Nanobody recognition of a glutaredoxin family protein from Bacilli

A surface that mixes nonpolar side chains with charged ones poses a double problem: a binder must cover the former without stripping water from the latter and leaving them unpaired. The target here, a glutaredoxin family protein from Bacilli, presents such a surface, with methionines, aromatic rings and carboxylates spread over a helix and the neighboring strands.

The target sequence is: MKVLFYTKDHCSLCDDAMAFLYMLERDFHFDIEERDIYTNDTWLAEYQLRIPVVEVNGEQLDCEGMSYEALADLLKRAAHE

The starting binder, a nanobody, is: QLQLVESGGGLVQAGGSMRLSCAASGSISNSLGGWHRQAPGKQRELVAAISIHIIFYDDSVKGRFTISRDNTKNTVYLQMNSLKVEDTAVYYCARIIREHLKRYTYWGQGTQVTVSS

Predicted structure:
Amino acid sequence: MKVLFYTKDHCSLCDDAMAFLYMLERDFHFDIEERDIYTNDTWLAEYQLRIPVVEVNGEQLDCEGMSYEALADLLKRAAHE
Amino acid sequence: QLQLVESGGGLVQAGGSMRLSCAASGSISNSLGGWHRQAPGKQRELVAAISIHIIFYDDSVKGRFTISRDNTKNTVYLQMNSLKVEDTAVYYCARIIREHLKRYTYWGQGTQVTVSS
């Protein structure tokens, strides 16, 4: 399963989300594609107020909903699809 | 290349305590730190992890183990209390560093923890 991770340098909330993904590797198999929003104008426009954003199979979880439990639930849904 | 040096392992009686240390050769201020263990015949498993804001424990060690860090010494610690025979394993520290859209995991050499009944 492929996990898209919209992020930037110097983002403590992004570091927290990556820590959650590291812990979840115990229960799920996935590959992370990190996307630095400052390298792409479309990503910057879409995500600059929302990072960190995790996307799996078109479903997104952003900074307002980011937690270990929410990420686990997202990955569980993706694994059943 | 980051080097990790583990210390503090050894033999301890059940119910005892032990502190493991993992010193890094360079700055780790924003890295994710973790401790894994591997018992004979089992897969390596995550025991505890620490970042700036987050501390994680496997259910098997919650309430008994405490992970902490000292960024001025580039060191992560694992305080192990109320040790059980089931905690017997080789303990490995790990650091995860993100650089230029890549994730790098560095491992220590491993330190044996043996809990005798």

All structures and all gains or losses in binding are computed predictions, untested by experiment. Residues are numbered sequentially along each chain, not by an antibody scheme. Every mutation is in the binder, and each candidate is compared with the parent sequence, the best design so far, which is replaced only when a candidate scores above it.

The first candidate carries Arg98Ala in CDR3. The arginine forms salt bridges with target Asp15 and Glu34, hydrogen-bonds to Thr7 and lies against Met18. The mutation is computed to be unfavorable. No reliable binding geometry emerges, but alanine has neither the reach nor the charge to keep those polar interactions, which probably accounts for the loss.

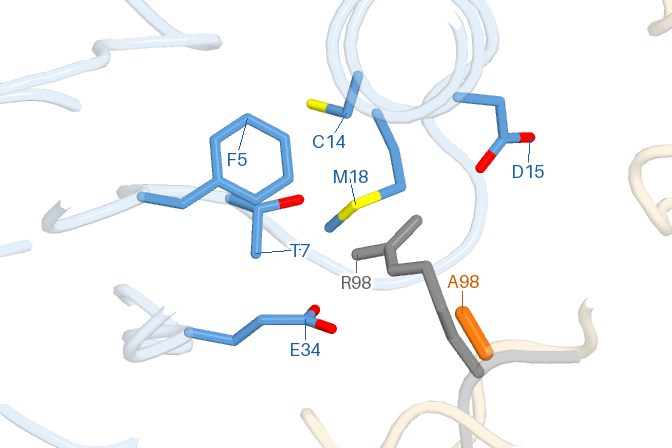
Arg98Ala overlaid on the parent's pose, with the old side chain gray, the new one orange, and target residues including Thr7, Asp15 and Glu34 blue. Dashes in these pictures mark polar contacts in a single prediction; the description keeps to bonds found in a majority of the models.

Asp58Tyr in CDR2 comes paired with Arg103Gln in CDR3. Asp58 forms a salt bridge with target Arg26, while Arg103 forms one with target Glu25 and touches Met18. The candidate scores about level with the parent sequence. Tyr58 rests against target Arg26 and hydrogen-bonds to Asp27 and the Met23 backbone, whereas Gln103 makes little contact. Binder Glu45 now pairs with target Arg26, so new interactions may offset those lost.

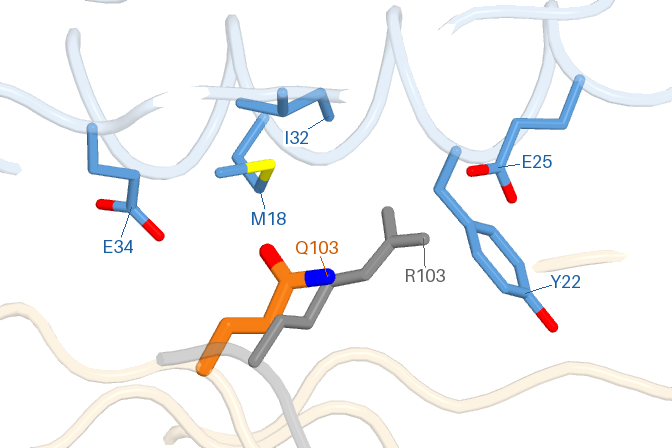
Arg103Gln with target Met18, Glu25 and Glu34.

Ile54Val shortens a CDR2 side chain that touches target Asp16 and Phe20. The change is computed to be roughly neutral. The valine's placement is uncertain, though a smaller branched hydrocarbon can plausibly do similar work.

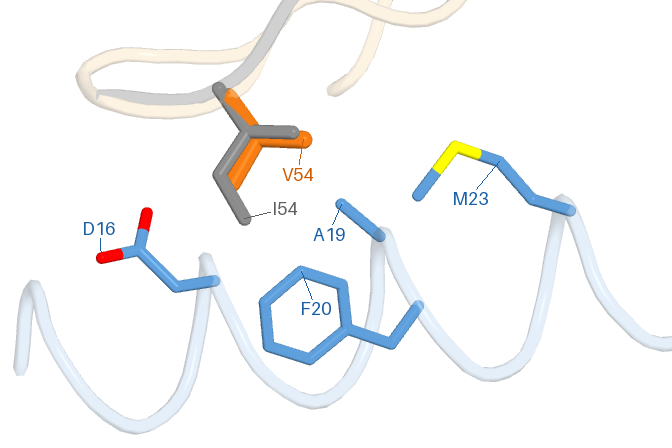
Ile54Val beside target Asp16, Ala19, Phe20 and Met23.

Leu32Tyr and Arg98Trp introduce two aromatic side chains. Leu32, in CDR1, contacts target Ala19 and Tyr22, and Arg98 bridges target Asp15 and Glu34. This pair scores below the parent sequence, and the complex cannot be modelled with confidence. Lost charge or added bulk could be responsible.

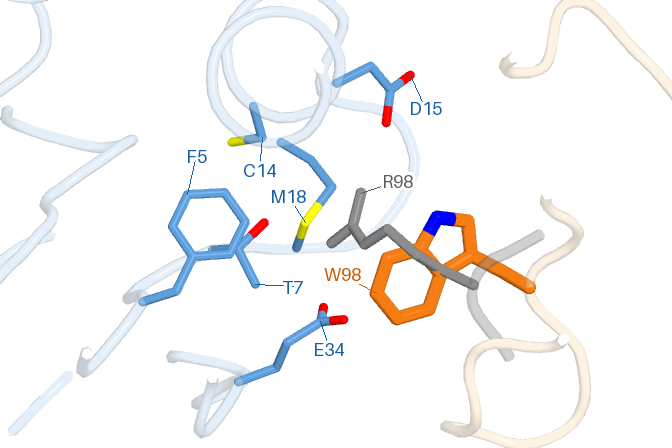
Arg98Trp overlaid on the parent's pose, near target Asp15, Met18 and Glu34.

His53Arg replaces a CDR2 histidine that touches and hydrogen-bonds to target Asp16. It is computed to be favorable and enters the parent sequence. Arg53 forms a salt bridge with target Asp16 and also reaches Ser12, to which it hydrogen-bonds. A longer, dependably positive side chain appears to suit this acidic part of the helix.

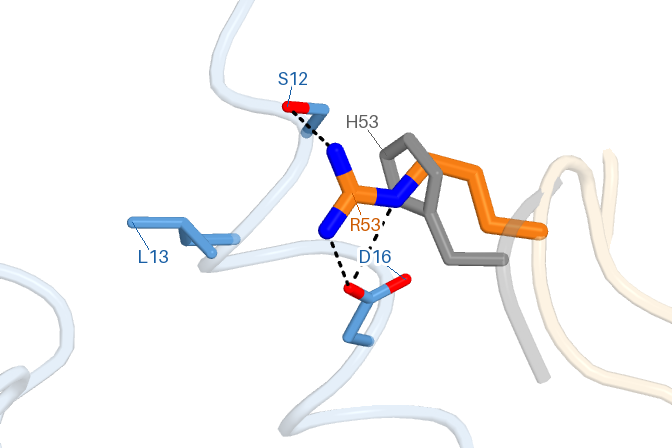
His53Arg with target Ser12, Leu13 and Asp16.

Gly33Met adds a side chain in CDR1 where glycine only grazes target Tyr22. The predicted result is essentially unchanged, so glycine stays. Met33 finds no lasting partner on the target, suggesting that it points away from the interface.

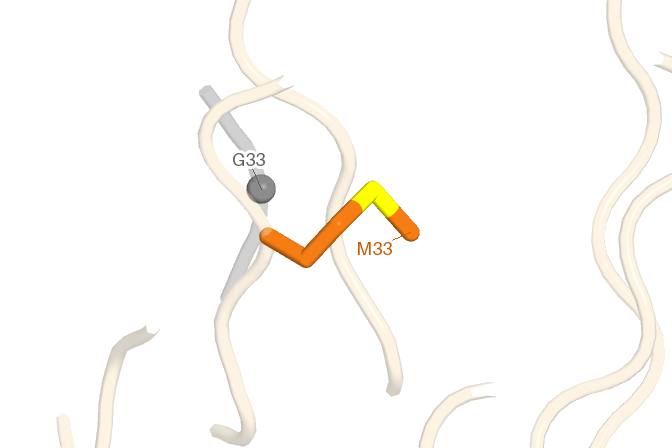
Gly33Met, with no target residue near enough to draw.

The next candidate combines Leu32Val with Arg98Glu. In the current parent, Leu32 lies against target Met18, Ala19 and Tyr22, and Arg98 pairs with target Asp15 and Glu34. The combination scores far below the parent sequence and yields no trustworthy structure. A carboxylate placed beside two others would be expected to repel them, although the smaller valine may also contribute.

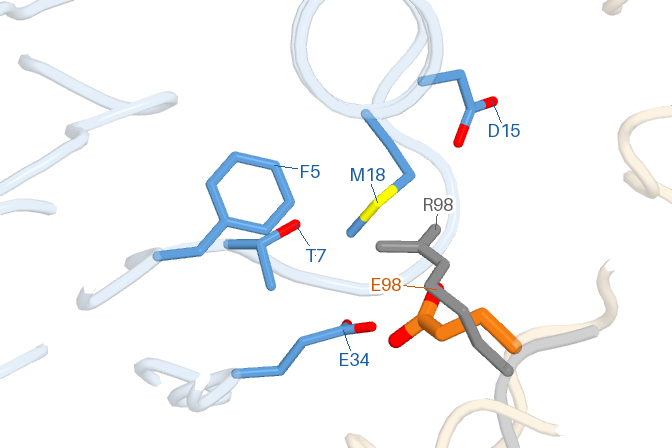
Arg98Glu overlaid on the parent's pose, near target Thr7, Asp15 and Glu34.

Ile54Lys puts a charge where isoleucine meets target Asp16 and Phe20. The mutation is computed to be unfavorable, and the new contacts are unresolved. Since valine is tolerated, the position seems to prefer nonpolar packing despite the nearby aspartate.

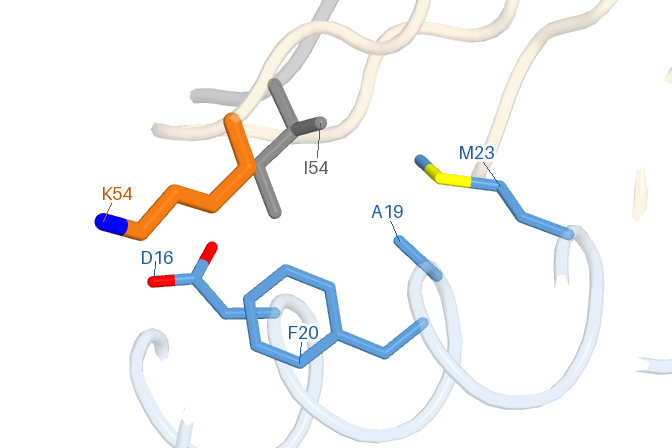
Ile54Lys beside target Asp16, Phe20 and Met23.

Arg53Tyr is tried with Ala94Tyr in CDR3. Arg53 engages target Ser12 and Asp16, while Ala94 scarcely reaches target Tyr22. Together they score far below the parent sequence, with no dependable arrangement of the complex. Tyrosine cannot keep the salt bridge at position 53 and may be too large at 94, but these effects cannot be separated.

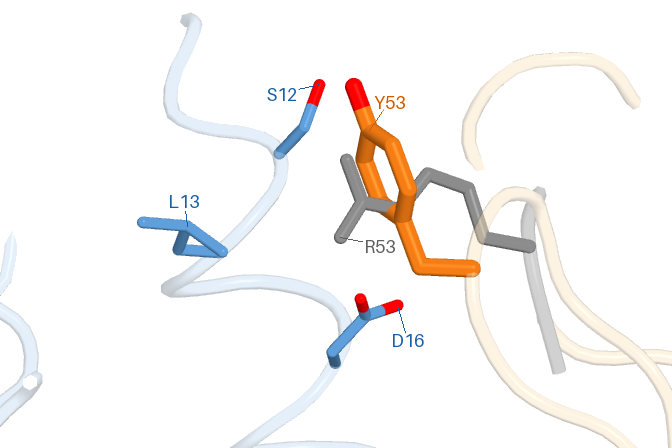
Arg53Tyr with target Ser12, Leu13 and Asp16.

Leu32Ile and Leu101Ile move the branch point of two side chains. Leu32 covers target Met18, Ala19 and Tyr22, and Leu101, in CDR3, touches only target Asp36. The candidate scores above the parent sequence, and both mutations are carried forward. Ile32 keeps the same partners, while Ile101 contacts target Thr7 through Asp9 and Glu34 through Asp36. The binder backbone gains hydrogen bonds from residue 101 to target Asp9 and from residue 103 to target Glu34. Closer seating of CDR3 is a likely explanation, though neither mutation is tested alone.

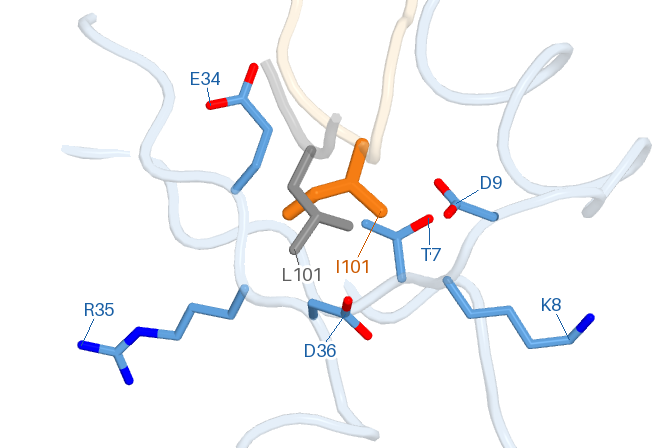
Leu101Ile, with the earlier binder overlaid on the candidate's pose, among target Thr7 to Asp9 and Glu34 to Asp36.

Ile54Val is now joined by Asp58Glu. Ile54 touches target Asp16, Phe20 and Met23, and Asp58 pairs with target Arg26. The pair is computed to be strongly unfavorable. Val54 keeps its neighbors and adds target Ala19, but Glu58 loses the salt bridge, and binder Arg103 loses its backbone hydrogen bond. Suspicion falls on the longer acid, although valine's earlier neutrality was found in a different parent.

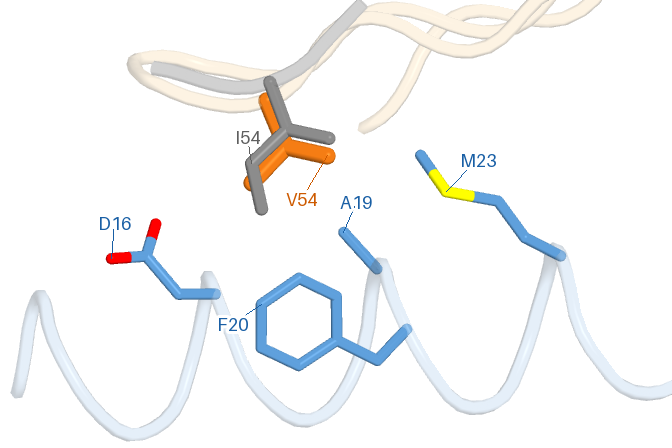
Ile54Val with target Asp16, Ala19, Phe20 and Met23.

Arg53His restores the original residue where arginine pairs with target Asp16. The reversion scores below the parent sequence. Histidine still touches and hydrogen-bonds to that aspartate but forms no salt bridge, which supports the inference that positive charge matters here.

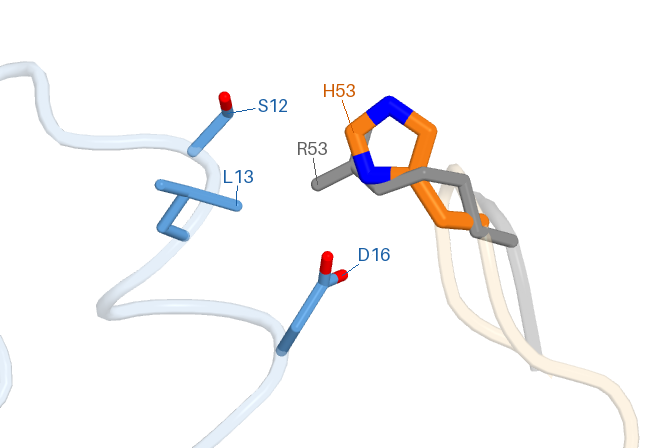
Arg53His near target Ser12, Leu13 and Asp16.

Arg98His and His100Lys both lie in CDR3. Arg98 contacts target Thr7, Asp15 and Met18, whereas His100 only brushes target Asp9. This candidate scores far below the parent sequence. His98 makes just a hydrogen bond to target Glu34, Lys100 stays peripheral, and binder Ile101 no longer packs against target Asp9. A positive charge at 100 apparently cannot stand in for the arginine.

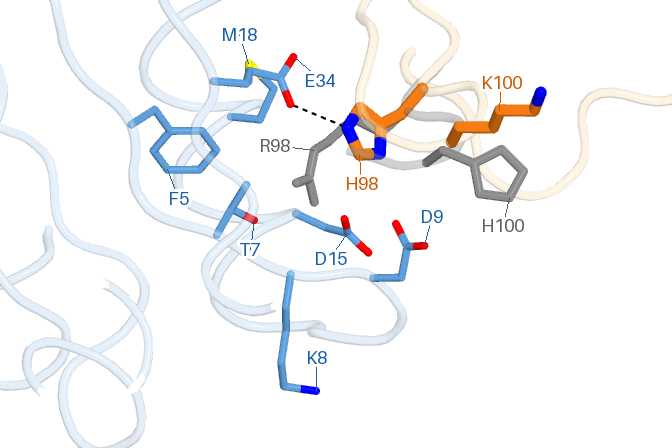
Arg98His and His100Lys with target Thr7, Asp9, Asp15, Met18 and Glu34.

Gly34Lys alters a CDR1 glycine in marginal contact with target Tyr22. It is computed to be highly unfavorable. The lysine gains no steady partner, and binder framework residues His36 and Leu46 lose their hold on that tyrosine. New CDR3 salt bridges to target Asp9 and Glu34 do not compensate. Glycine probably leaves room that the ring needs.

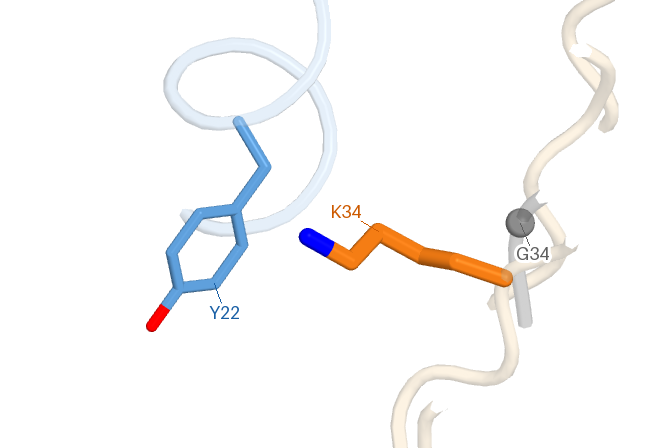
Gly34Lys beside target Tyr22.

Gly34Thr places a smaller, uncharged side chain at the same spot beside target Tyr22. It too scores far below the parent sequence. Its geometry is uncertain, but similar penalties from such different residues point to crowding more than charge.

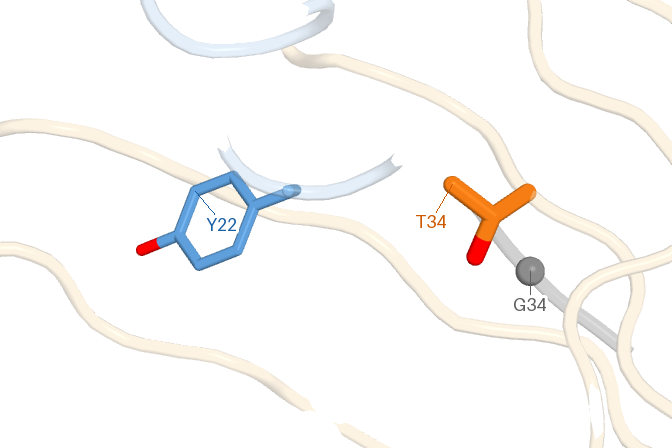
Gly34Thr beside target Tyr22.

His100Asn and Thr105Asp change two CDR3 residues, of which the first skims target Asp9 and the second has no persistent target contact. The candidate scores far above the parent sequence and replaces it. Asn100 remains marginal and Asp105 finds no steady partner, so the contacts do not explain the gain.

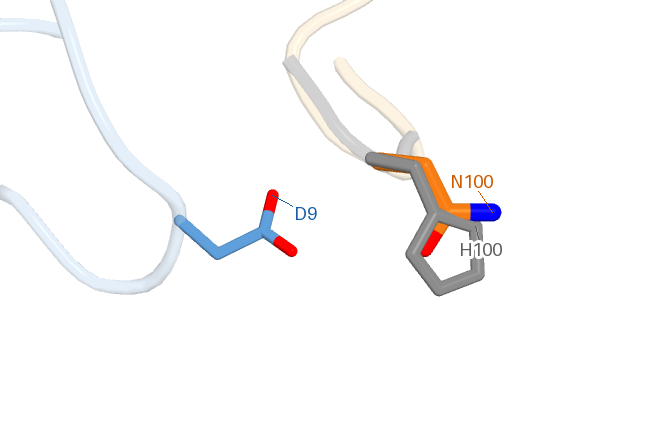
His100Asn near target Asp9.

Phe56Trp in CDR2 accompanies Arg103Tyr. Phe56 lies against target Met23 and Arg26, while Arg103 touches target Met18, pairs with Glu25 and bonds through its backbone to Glu34. The combination is computed to be strongly unfavorable. Trp56 keeps the same partners. Tyr103 contacts target Phe5, Met18 and Glu34 and hydrogen-bonds to Asp15, but the Glu25 salt bridge is gone, and binder Arg98 loses contact with target Met18. These losses may outweigh the gains, which include new framework bonds to target Arg26, though the larger tryptophan could share the blame.

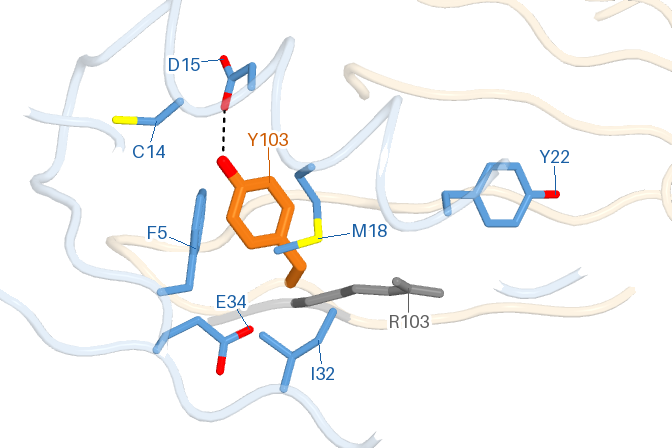
Arg103Tyr among target Phe5, Asp15, Met18 and Glu34.

The best design overall carries Leu32Ile, His53Arg, His100Asn, Leu101Ile and Thr105Asp. It scores far above the starting nanobody, and its interface is predicted with confidence.

Its sequence is: QLQLVESGGGLVQAGGSMRLSCAASGSISNSIGGWHRQAPGKQRELVAAISIRIIFYDDSVKGRFTISRDNTKNTVYLQMNSLKVEDTAVYYCARIIRENIKRYDYWGQGTQVTVSS

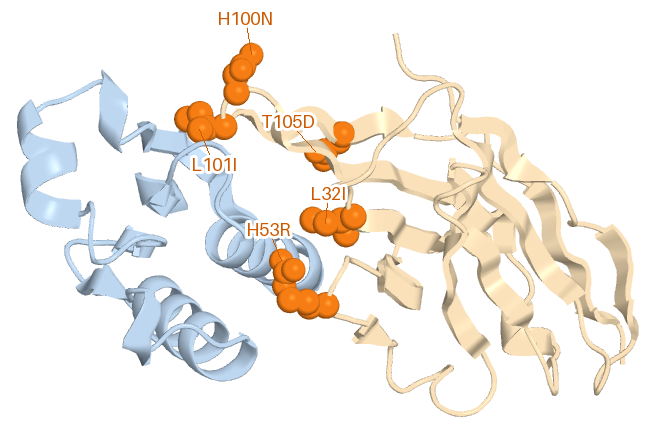
The whole final complex, with the target pale blue, the binder pale orange and side chains that differ from the start as orange spheres.

The predictions favor a close, largely nonpolar fit around target Tyr22, supplied by binder Ile32, Leu46, Ala49 and Ile96, with a hydrogen bond from His36 and space left by Gly34. Binder Ile54 and Phe56 extend this cover over target Phe20 and Met23, and binder Ile101 sits against the adjacent strands and loop. Around this center, the favored design pairs binder Arg53, Arg98 and Arg103 with target Asp16, Asp15 and Glu25 respectively, and binder Asp58 with target Arg26. Binder Asn100 and Asp105 are favored together, for reasons unknown.

The predictions argue against adding a side chain at binder position 34, placing lysine at 54, or giving up arginine at 53 or 98. Glu58, Tyr94, Trp56 and Tyr103 in the binder also warrant caution, although each appears only as part of an unfavorable pair.